# Mutating a minibinder against aminoglycoside phosphotransferase

The target was an aminoglycoside phosphotransferase from Bacillales.

Target sequence: MTLENINDPNQFARDLGAFLIEFQSIDASGGPLAGQHNFYRGGDIAVYDQESRDAIEQNEDTLNAPLLNEIWELALDSKWAENPVWVHGDIAPGNILVKNGELCAIIDFGILGVGDPSCDAAMAWTFFDDNSRKIFKAALNMDQETWNRARGWALWKALITYNWNKHSNKANAEESYKIINTIEGDYELEKTLK

Starting binder sequence: RLRKKYNLEEDREAIRFYRENGGDIDDLIDYVIDEYKDESGDDDLDDDDIKELAKDAVDQYPEDPDDLDDEDLQSVIAIVRPVLDALRILQ

Predicted complex (target, then binder):
Amino acid sequence: MTLENINDPNQFARDLGAFLIEFQSIDASGGPLAGQHNFYRGGDIAVYDQESRDAIEQNEDTLNAPLLNEIWELALDSKWAENPVWVHGDIAPGNILVKNGELCAIIDFGILGVGDPSCDAAMAWTFFDDNSRKIFKAALNMDQETWNRARGWALWKALITYNWNKHSNKANAEESYKIINTIEGDYELEKTLK
Amino acid sequence: RLRKKYNLEEDREAIRFYRENGGDIDDLIDYVIDEYKDESGDDDLDDDDIKELAKDAVDQYPEDPDDLDDEDLQSVIAIVRPVLDALRILQ
Repeated sequence: MTLENINDPNQFARDLGAFLIEFQSIDASGGPLAGQHNFYRGGDIAVYDQESRDAIEQNEDTLNAPLLNEIWELALDSKWAENPVWVHGDIAPGNILVKNGELCAIIDFGILGVGDPSCDAAMAWTFFDDNSRKIFKAALNMDQETWNRARGWALWKALITYNWNKHSNKANAEESYKIINTIEGDYELEKTLK
Repeated sequence: RLRKKYNLEEDREAIRFYRENGGDIDDLIDYVIDEYKDESGDDDLDDDDIKELAKDAVDQYPEDPDDLDDEDLQSVIAIVRPVLDALRILQ
């Protein structure tokens, strides 16, 4: 794992957030809009609404369906209202290179597009702890609606991965289940701080 | 996909080079990289690394270069430039 050698997770969260903000500032004229070719990254997350609701319904015995539907509905309640920006589409530990314990490079631009940058923030729940997630959110300067959509992207992926693997690959299902719990816990904390 | 007017003259020159040199997508990518380096003055990036990342970004296009129209080629150019910009952010 390229990120296991990070010296300071809080500084890494600042550095990744700073990269993403600067990347999103690059002129997006002529960039490819979201579609099937890039798995709808930068597009409307509602294309995955049926998948997400089905995964929640099929797992009511192990998942908190009322809470997860509440989180998912918040992600559906808003759309990106600004001009399209560059979206990497696959910001994940496997596409991040670290040198001397610090962020060095971003790779694999194969699903690059323009649109809603919320999907590029999914590592907030898949990788960062509570402190580094807070720092990452601040570095991205995302409004609450965009943050709700980012959480939706993370939740959708964790749900479909859990549902797909729960009978055939217990290690992957357990990892996705931990991500779902992280999303729930972060959301509940967010509600108590209001 | 619609081409924005921004970069149209540069795009036309790059597409002309592509077609005059036998329709090789690698030559189009090289042309755009060279033009970017001339305009930015930045020689620090390894050309082979840039080319590999740019090829990954354009991999969604057909393998047969005869199937690429001018709009497709303009879209390839529009993808290569932000990859180059992204690599500079982290330098």

All structures and outcomes below were computed by a predictive model, and none was tested experimentally.

## Step 1: L53V, D56F, L90M

Together, L53V, D56F and L90M greatly reduced predicted binding relative to the starting design. Binder L53 and D56, on helix 3, had rested against target I107 and grazed target G110, respectively. Binder L90, on helix 4, had filled a largely hydrophobic patch formed by target F19, L103, C104 and A105. The variant could not be placed reliably, so no mutation could be singled out.

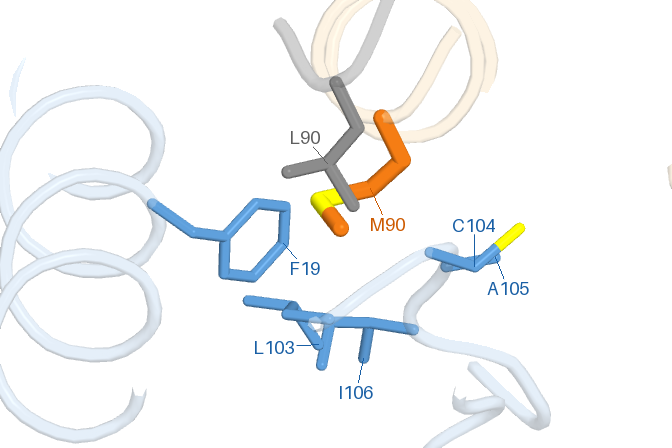
L90M beside target F19, L103, C104, A105 and I106, with the old side chain gray, the new one orange and target residues blue. Each close-up shows one of several predicted models, with close polar atoms joined by dashes; the text counts only contacts that most of the models share.

## Step 2: Q60L, A78M, L90Y

The combination of Q60L, A78M and L90Y was predicted to be very harmful. Binder Q60 had brushed target P32 and H37, and binder A78 had sat against target G30. Larger side chains at 78 and 90 may have crowded the interface, but the model found no dependable pose to show it.

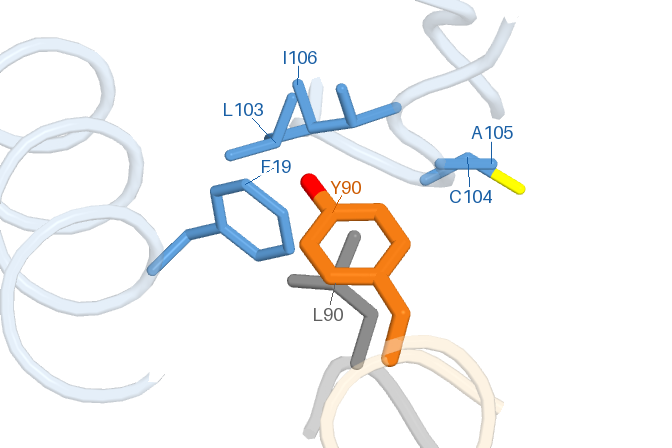
L90Y beside target F19, L103, C104, A105 and I106.

## Step 3: A57E

A57E alone reduced predicted binding. The methyl group of binder A57, on helix 3, had lain against target F109, and with glutamate the placement became uncertain. Bringing a carboxylate up to an aromatic ring probably cost hydration without supplying a polar partner.

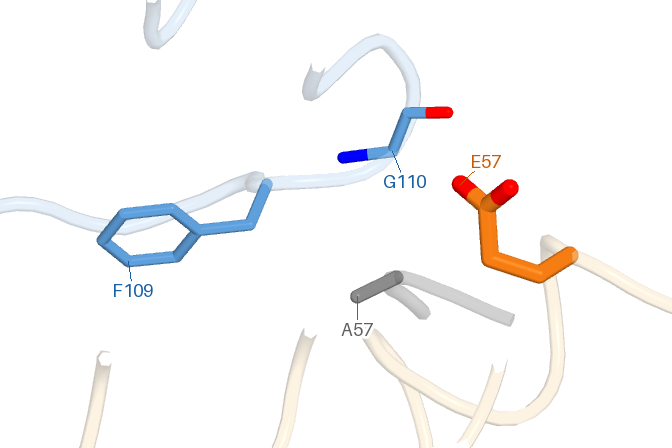
A57E, overlaid on the earlier pose, near target F109 and G110.

## Step 4: R3Y, I79K, D85E

With R3Y, I79K and D85E, predicted binding was improved, and this variant became the incumbent. Binder I79, on helix 4, had reached only target P32, whereas K79 also met target W86 and L112. Lysine's long hydrocarbon stem can lie across such nonpolar residues while its charged tip stays in water.

Binder E85 kept the contact that D85 had made with target I26, and position 3, in the N-terminal loop, had no persistent contact before or after. Binder P82 gained target F23 and I26, while binder I89 lost F23. The contacts pointed toward K79, but this step could not divide the credit.

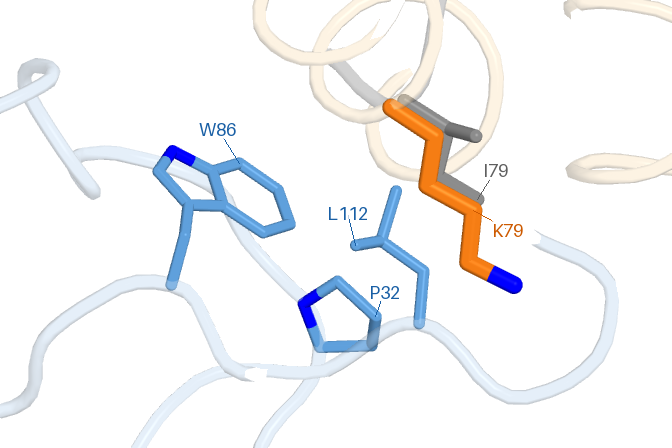
I79K beside target P32, W86 and L112.

## Step 5: K79A, V83Y, L90I

Predicted binding fell sharply with K79A, V83Y and L90I, and no credible pose remained. Alanine removed the stem that had spanned target P32, W86 and L112. Tyrosine added bulk where binder V83 had met target F109, and isoleucine changed the branching next to target F19. Any of these could have spoiled the fit.

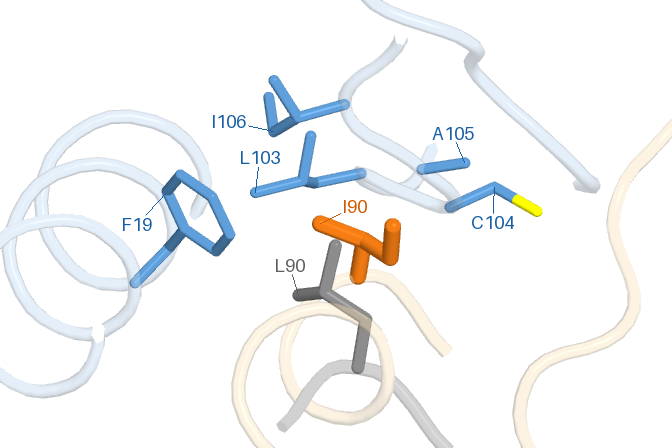
L90I beside target F19, L103, C104, A105 and I106.

## Step 6: Q60S

The single mutation Q60S was predicted to be strongly harmful. In the incumbent, binder Q60 on helix 3 had formed a hydrogen bond to target H37. Serine is also polar but was probably too short to bridge that distance, although the variant's pose was too uncertain to confirm this.

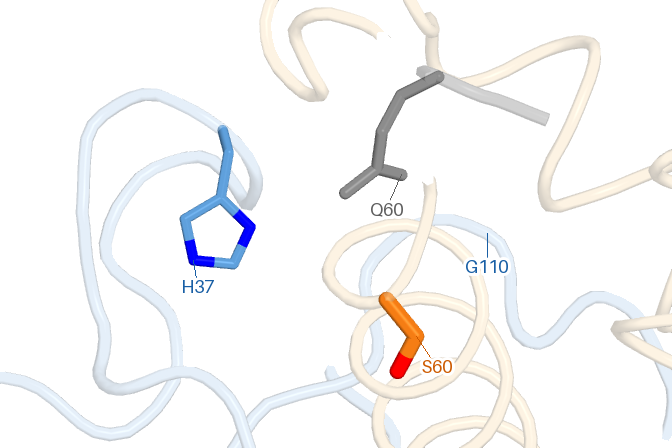
Q60S, overlaid on the earlier pose, near target H37 and G110.

## Step 7: A57V

A57V greatly improved predicted binding and was carried forward in the new incumbent. The local change was modest: binder A57 had packed against target F109, while V57 only skimmed F109 and L112. The larger change came at the binder's N-terminus, where R1 formed a backbone hydrogen bond with target L33, L2 met target P32, and Y3 met target A28. Binder P82 lost target I26.

A compact, nonpolar valine may have adjusted how helix 3 sat and so let the loop settle, but its own light contacts did not explain the size of the gain.

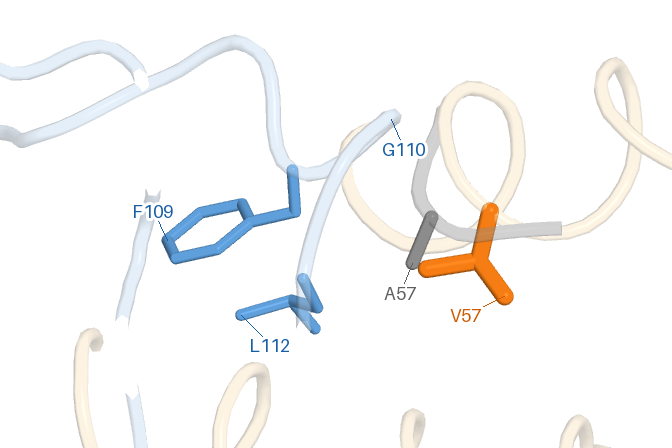
A57V beside target F109, G110 and L112.

## Step 8: R88N

Replacing R88 with asparagine reduced predicted binding severely. Binder R88, on helix 4, had formed a salt bridge with target E22, and without it the model gave no trustworthy arrangement. Asparagine is shorter and neutral, so the loss suggested that this acidic site favored a long, positively charged partner.

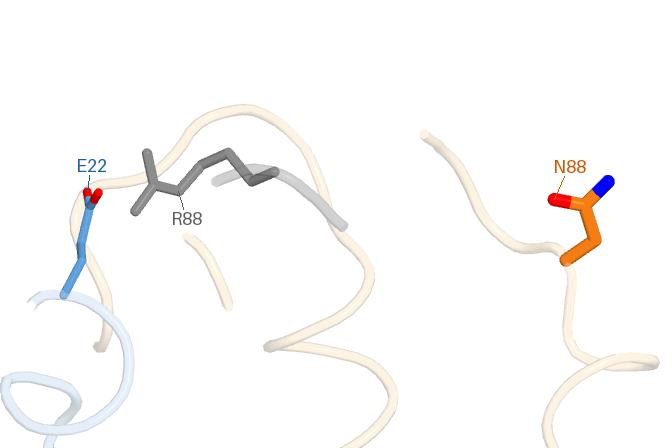
R88N, overlaid on the earlier pose, near target E22.

## Step 9: V57T, A78E, L90F

V57T, A78E and L90F were jointly predicted to be very harmful. Threonine introduced a hydroxyl where binder V57 had skimmed target F109 and L112, glutamate brought charge toward target G30, and phenylalanine enlarged the side chain facing target F19 and L103. With no reliable pose, these remained possible causes only.

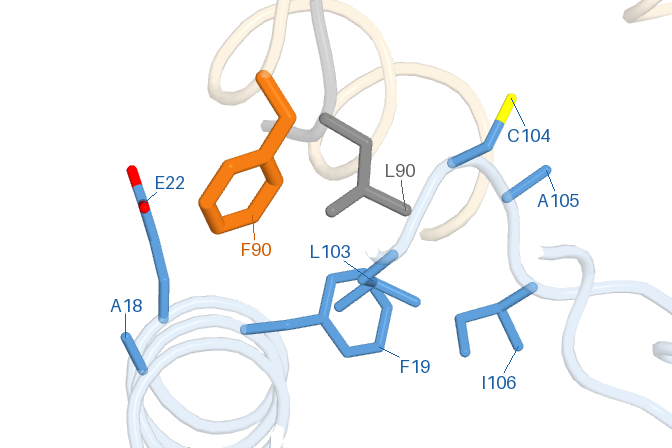
L90F, overlaid on the earlier pose, near target A18, F19, E22 and L103 to I106.

## Step 10: V57F, K79Y, V83Q

A large reduction in predicted binding followed V57F, K79Y and V83Q, and the binder's position was unresolved. The original side chains had covered target F109, L112, W86 and P32. Rigid rings at 57 and 79 may have fitted poorly, and glutamine at 83 made a hydrophobic partner of target F109 polar.

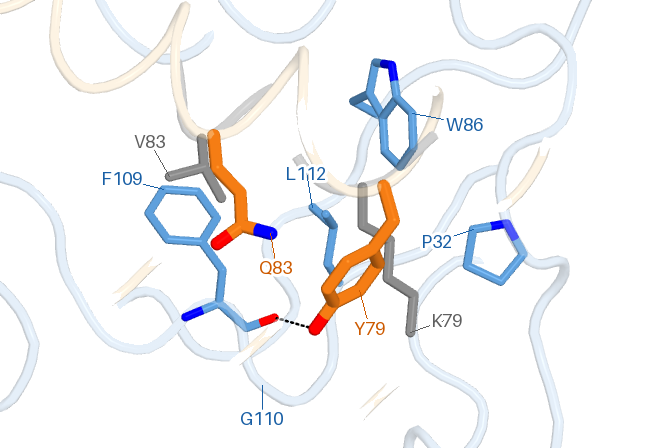
K79Y and V83Q beside target P32, W86, F109, G110 and L112.

## Step 11: R1W, L53I, A86L

The set R1W, L53I and A86L was predicted to be highly harmful and yielded no convincing pose. Binder R1 had bonded to target L33 through its backbone, and binder L53 had lain on target I107 and F109. Binder A86 had nestled among target F19, F23 and F109, where leucine may have lacked room, though that mutation was never isolated.

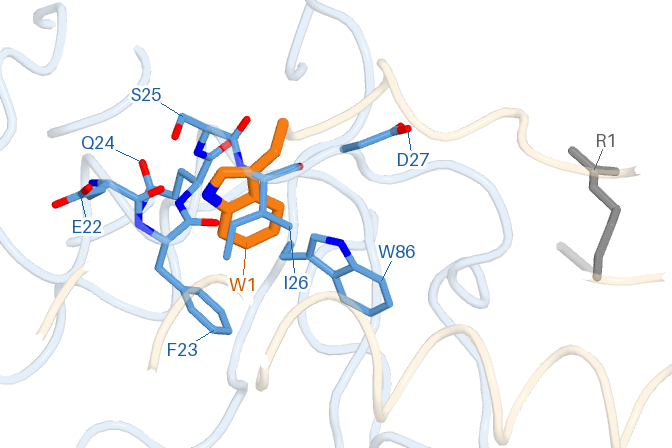
R1W, overlaid on the earlier pose, near target E22 to D27 and W86.

## Step 12: Y3I, L8F, P82R

Y3I, L8F and P82R together greatly reduced predicted binding, leaving the pose undetermined. In the incumbent, binder Y3 had packed against target A28, L33, P84 and V114, with backbone hydrogen bonds to target G30 and G31. Binder P82 had rested on target F23 and W86, while binder L8, on helix 1, had no lasting contact. Losing either ring, at 3 or 82, could have undone close packing.

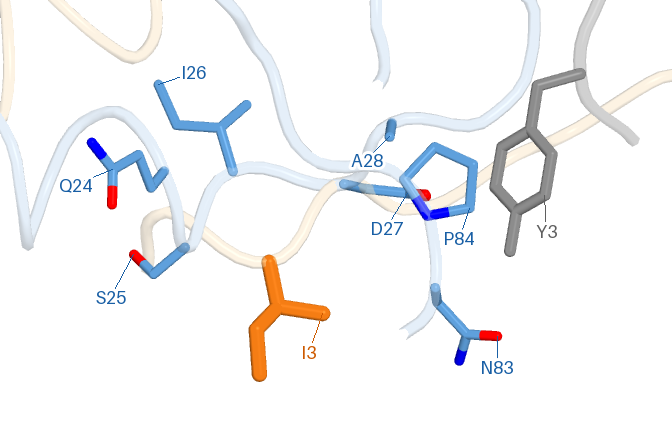
Y3I, overlaid on the earlier pose, near target Q24 to A28, N83 and P84.

## Step 13: Y3R

The reversion Y3R was predicted to be harmful. Arginine kept none of the tyrosine's steady contacts, and neighboring ones vanished too: binder R1 with target L33, binder L2 with target P32, and binder K4 with target S29. Tyrosine, which had made no stable contact when introduced, now appeared to anchor the whole loop, presumably by fitting its ring into a mostly nonpolar site.

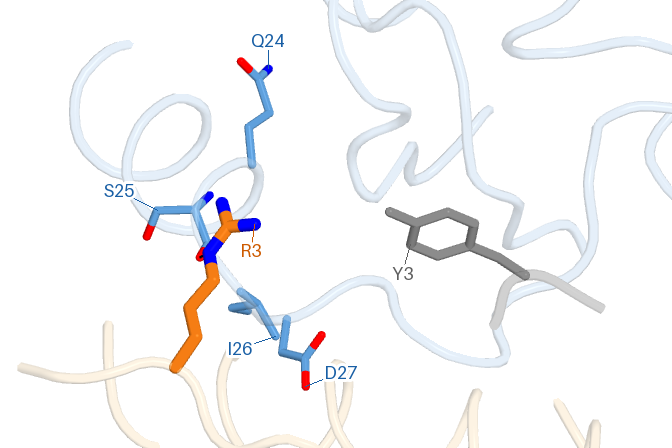
Y3R, with the old binder overlaid on the new pose, near target Q24, S25, I26 and D27.

## Step 14: L2H, Y3H, V57M

Predicted binding was much reduced by L2H, Y3H and V57M. Neither histidine held on to the target, whereas binder L2 had lain on target G30 and P32 and Y3 had anchored the loop. Binder M57 grazed only target F109, and binder D56 lost its hydrogen bond to the backbone of target D108. New contacts from binder Q60 to target G110 and binder P82 to target I26 evidently did not compensate.

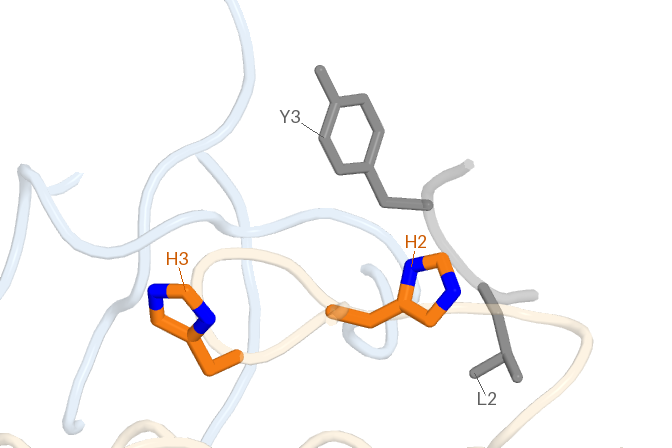
Y3H and L2H, with the old binder overlaid on the new pose and no target residue close enough to draw.

## Step 15: Y3F, K4F, E85A

Y3F, K4F and E85A were predicted to be very harmful as a group. Binder F3 lost the tyrosine's contacts, and position 4 moved from target S29 to a glancing touch on I26 and D27. Binder A85 still met target I26. The loop seemed to rearrange, with binder Y6 reaching target D27 and G30 as R1 and L2 lost their holds. Tyrosine's hydroxyl may have mattered, but K4F could equally have caused the shift.

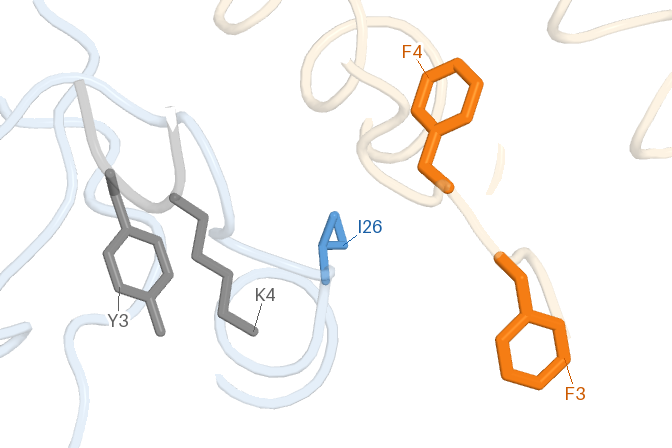
Y3F and K4F, with the old binder overlaid on the new pose, near target I26.

## Step 16: L90Y

On its own, L90Y reduced predicted binding substantially. Binder Y90 touched the same target residues as leucine had: F19, L103, C104 and A105. However, binder R1, L2 and Y3 lost target L33, P32 and A28, respectively, while binder Y6 gained target D27. The larger ring may have shifted the binder enough to release the loop, but the local contacts did not explain the loss.

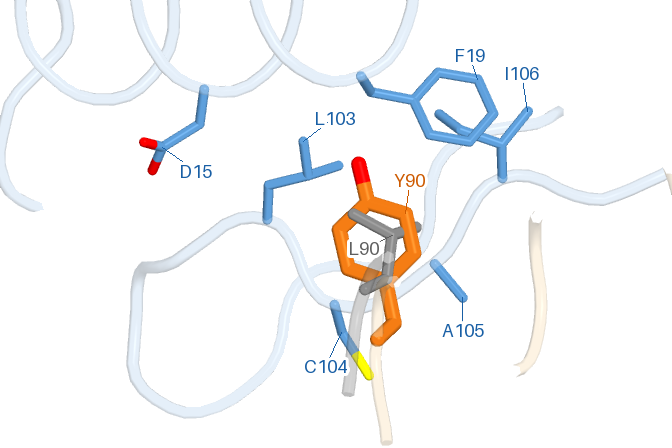
L90Y beside target D15, F19, L103, C104, A105 and I106.

## Step 17: K4D, R88F, I89L

With K4D, R88F and I89L, predicted binding dropped steeply and no pose was well supported. Binder K4 had touched target S29, and binder I89 had packed against target F19 and E22. Phenylalanine at 88 could not form the salt bridge with target E22, a likely contributor given the result for R88N.

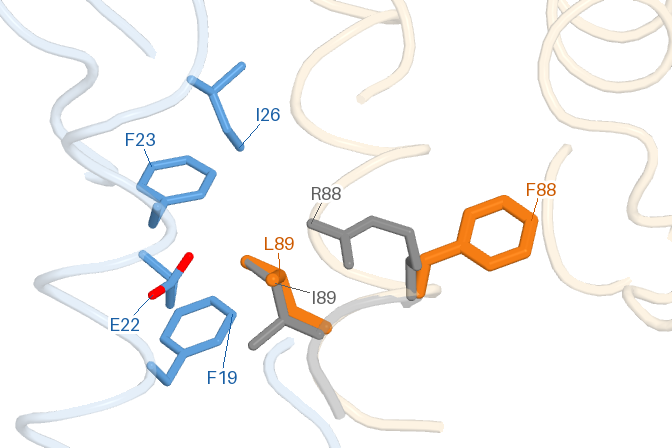
I89L and R88F beside target F19, E22, F23 and I26.

## Step 18: K79I

The reversion K79I was predicted to be strongly harmful. Binder I79 retained target P32 but lost W86 and L112. The N-terminal contacts with target L33, P32 and A28 also disappeared, although binder L90 gained target I106. This isolated the value of lysine in the incumbent and suggested that reach mattered more here than hydrophobicity alone.

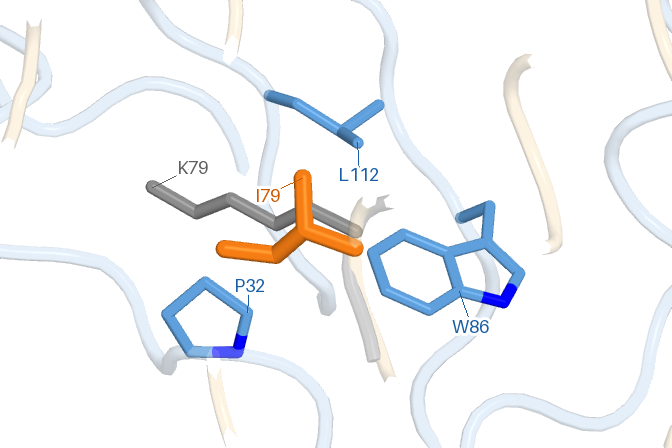
K79I beside target P32, W86 and L112.

## What the predictions favor

The best design came from step 7 and carried R3Y, A57V, I79K and D85E. Its predicted binding was greatly improved over the start, and its interface was modelled with confidence.

Final binder sequence: RLYKKYNLEEDREAIRFYRENGGDIDDLIDYVIDEYKDESGDDDLDDDDIKELAKDVVDQYPEDPDDLDDEDLQSVIAKVRPVLEALRILQ

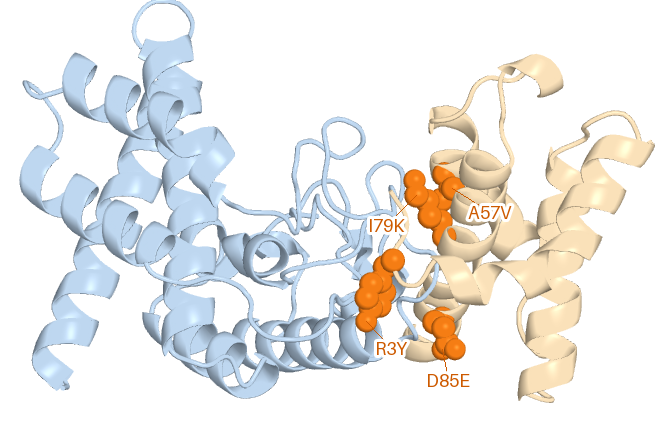
The final complex, with the target pale blue, the binder pale orange and side chains that differ from the start as orange spheres.

On binder helix 4, the predictions favored a long lysine at 79 across target P32, W86 and L112, arginine at 88 against target E22, and leucine at 90 in the patch around target F19 and L103. Binder A78, P82, V83, A86 and I89 supplied compact nonpolar packing, though they were only varied in combinations. The separate value of E85 remained unknown.

On binder helix 3, they favored a small hydrophobic valine at 57 near target F109 and a long polar glutamine at 60, with L53 on target I107 and F109 and D56 bonded to the target's backbone. In the N-terminal loop, they favored tyrosine at 3, packed against target A28, L33, P84 and V114 and bonded through its backbone to target G30 and G31.

The changes to avoid were a negative charge at 57, shorter side chains at 60 or 79, loss of the positive charge at 88, tyrosine at 90 and arginine at 3. Every later variant that could still be placed lost N-terminal contacts, so the predictions favored keeping that loop seated even when mutating far from it.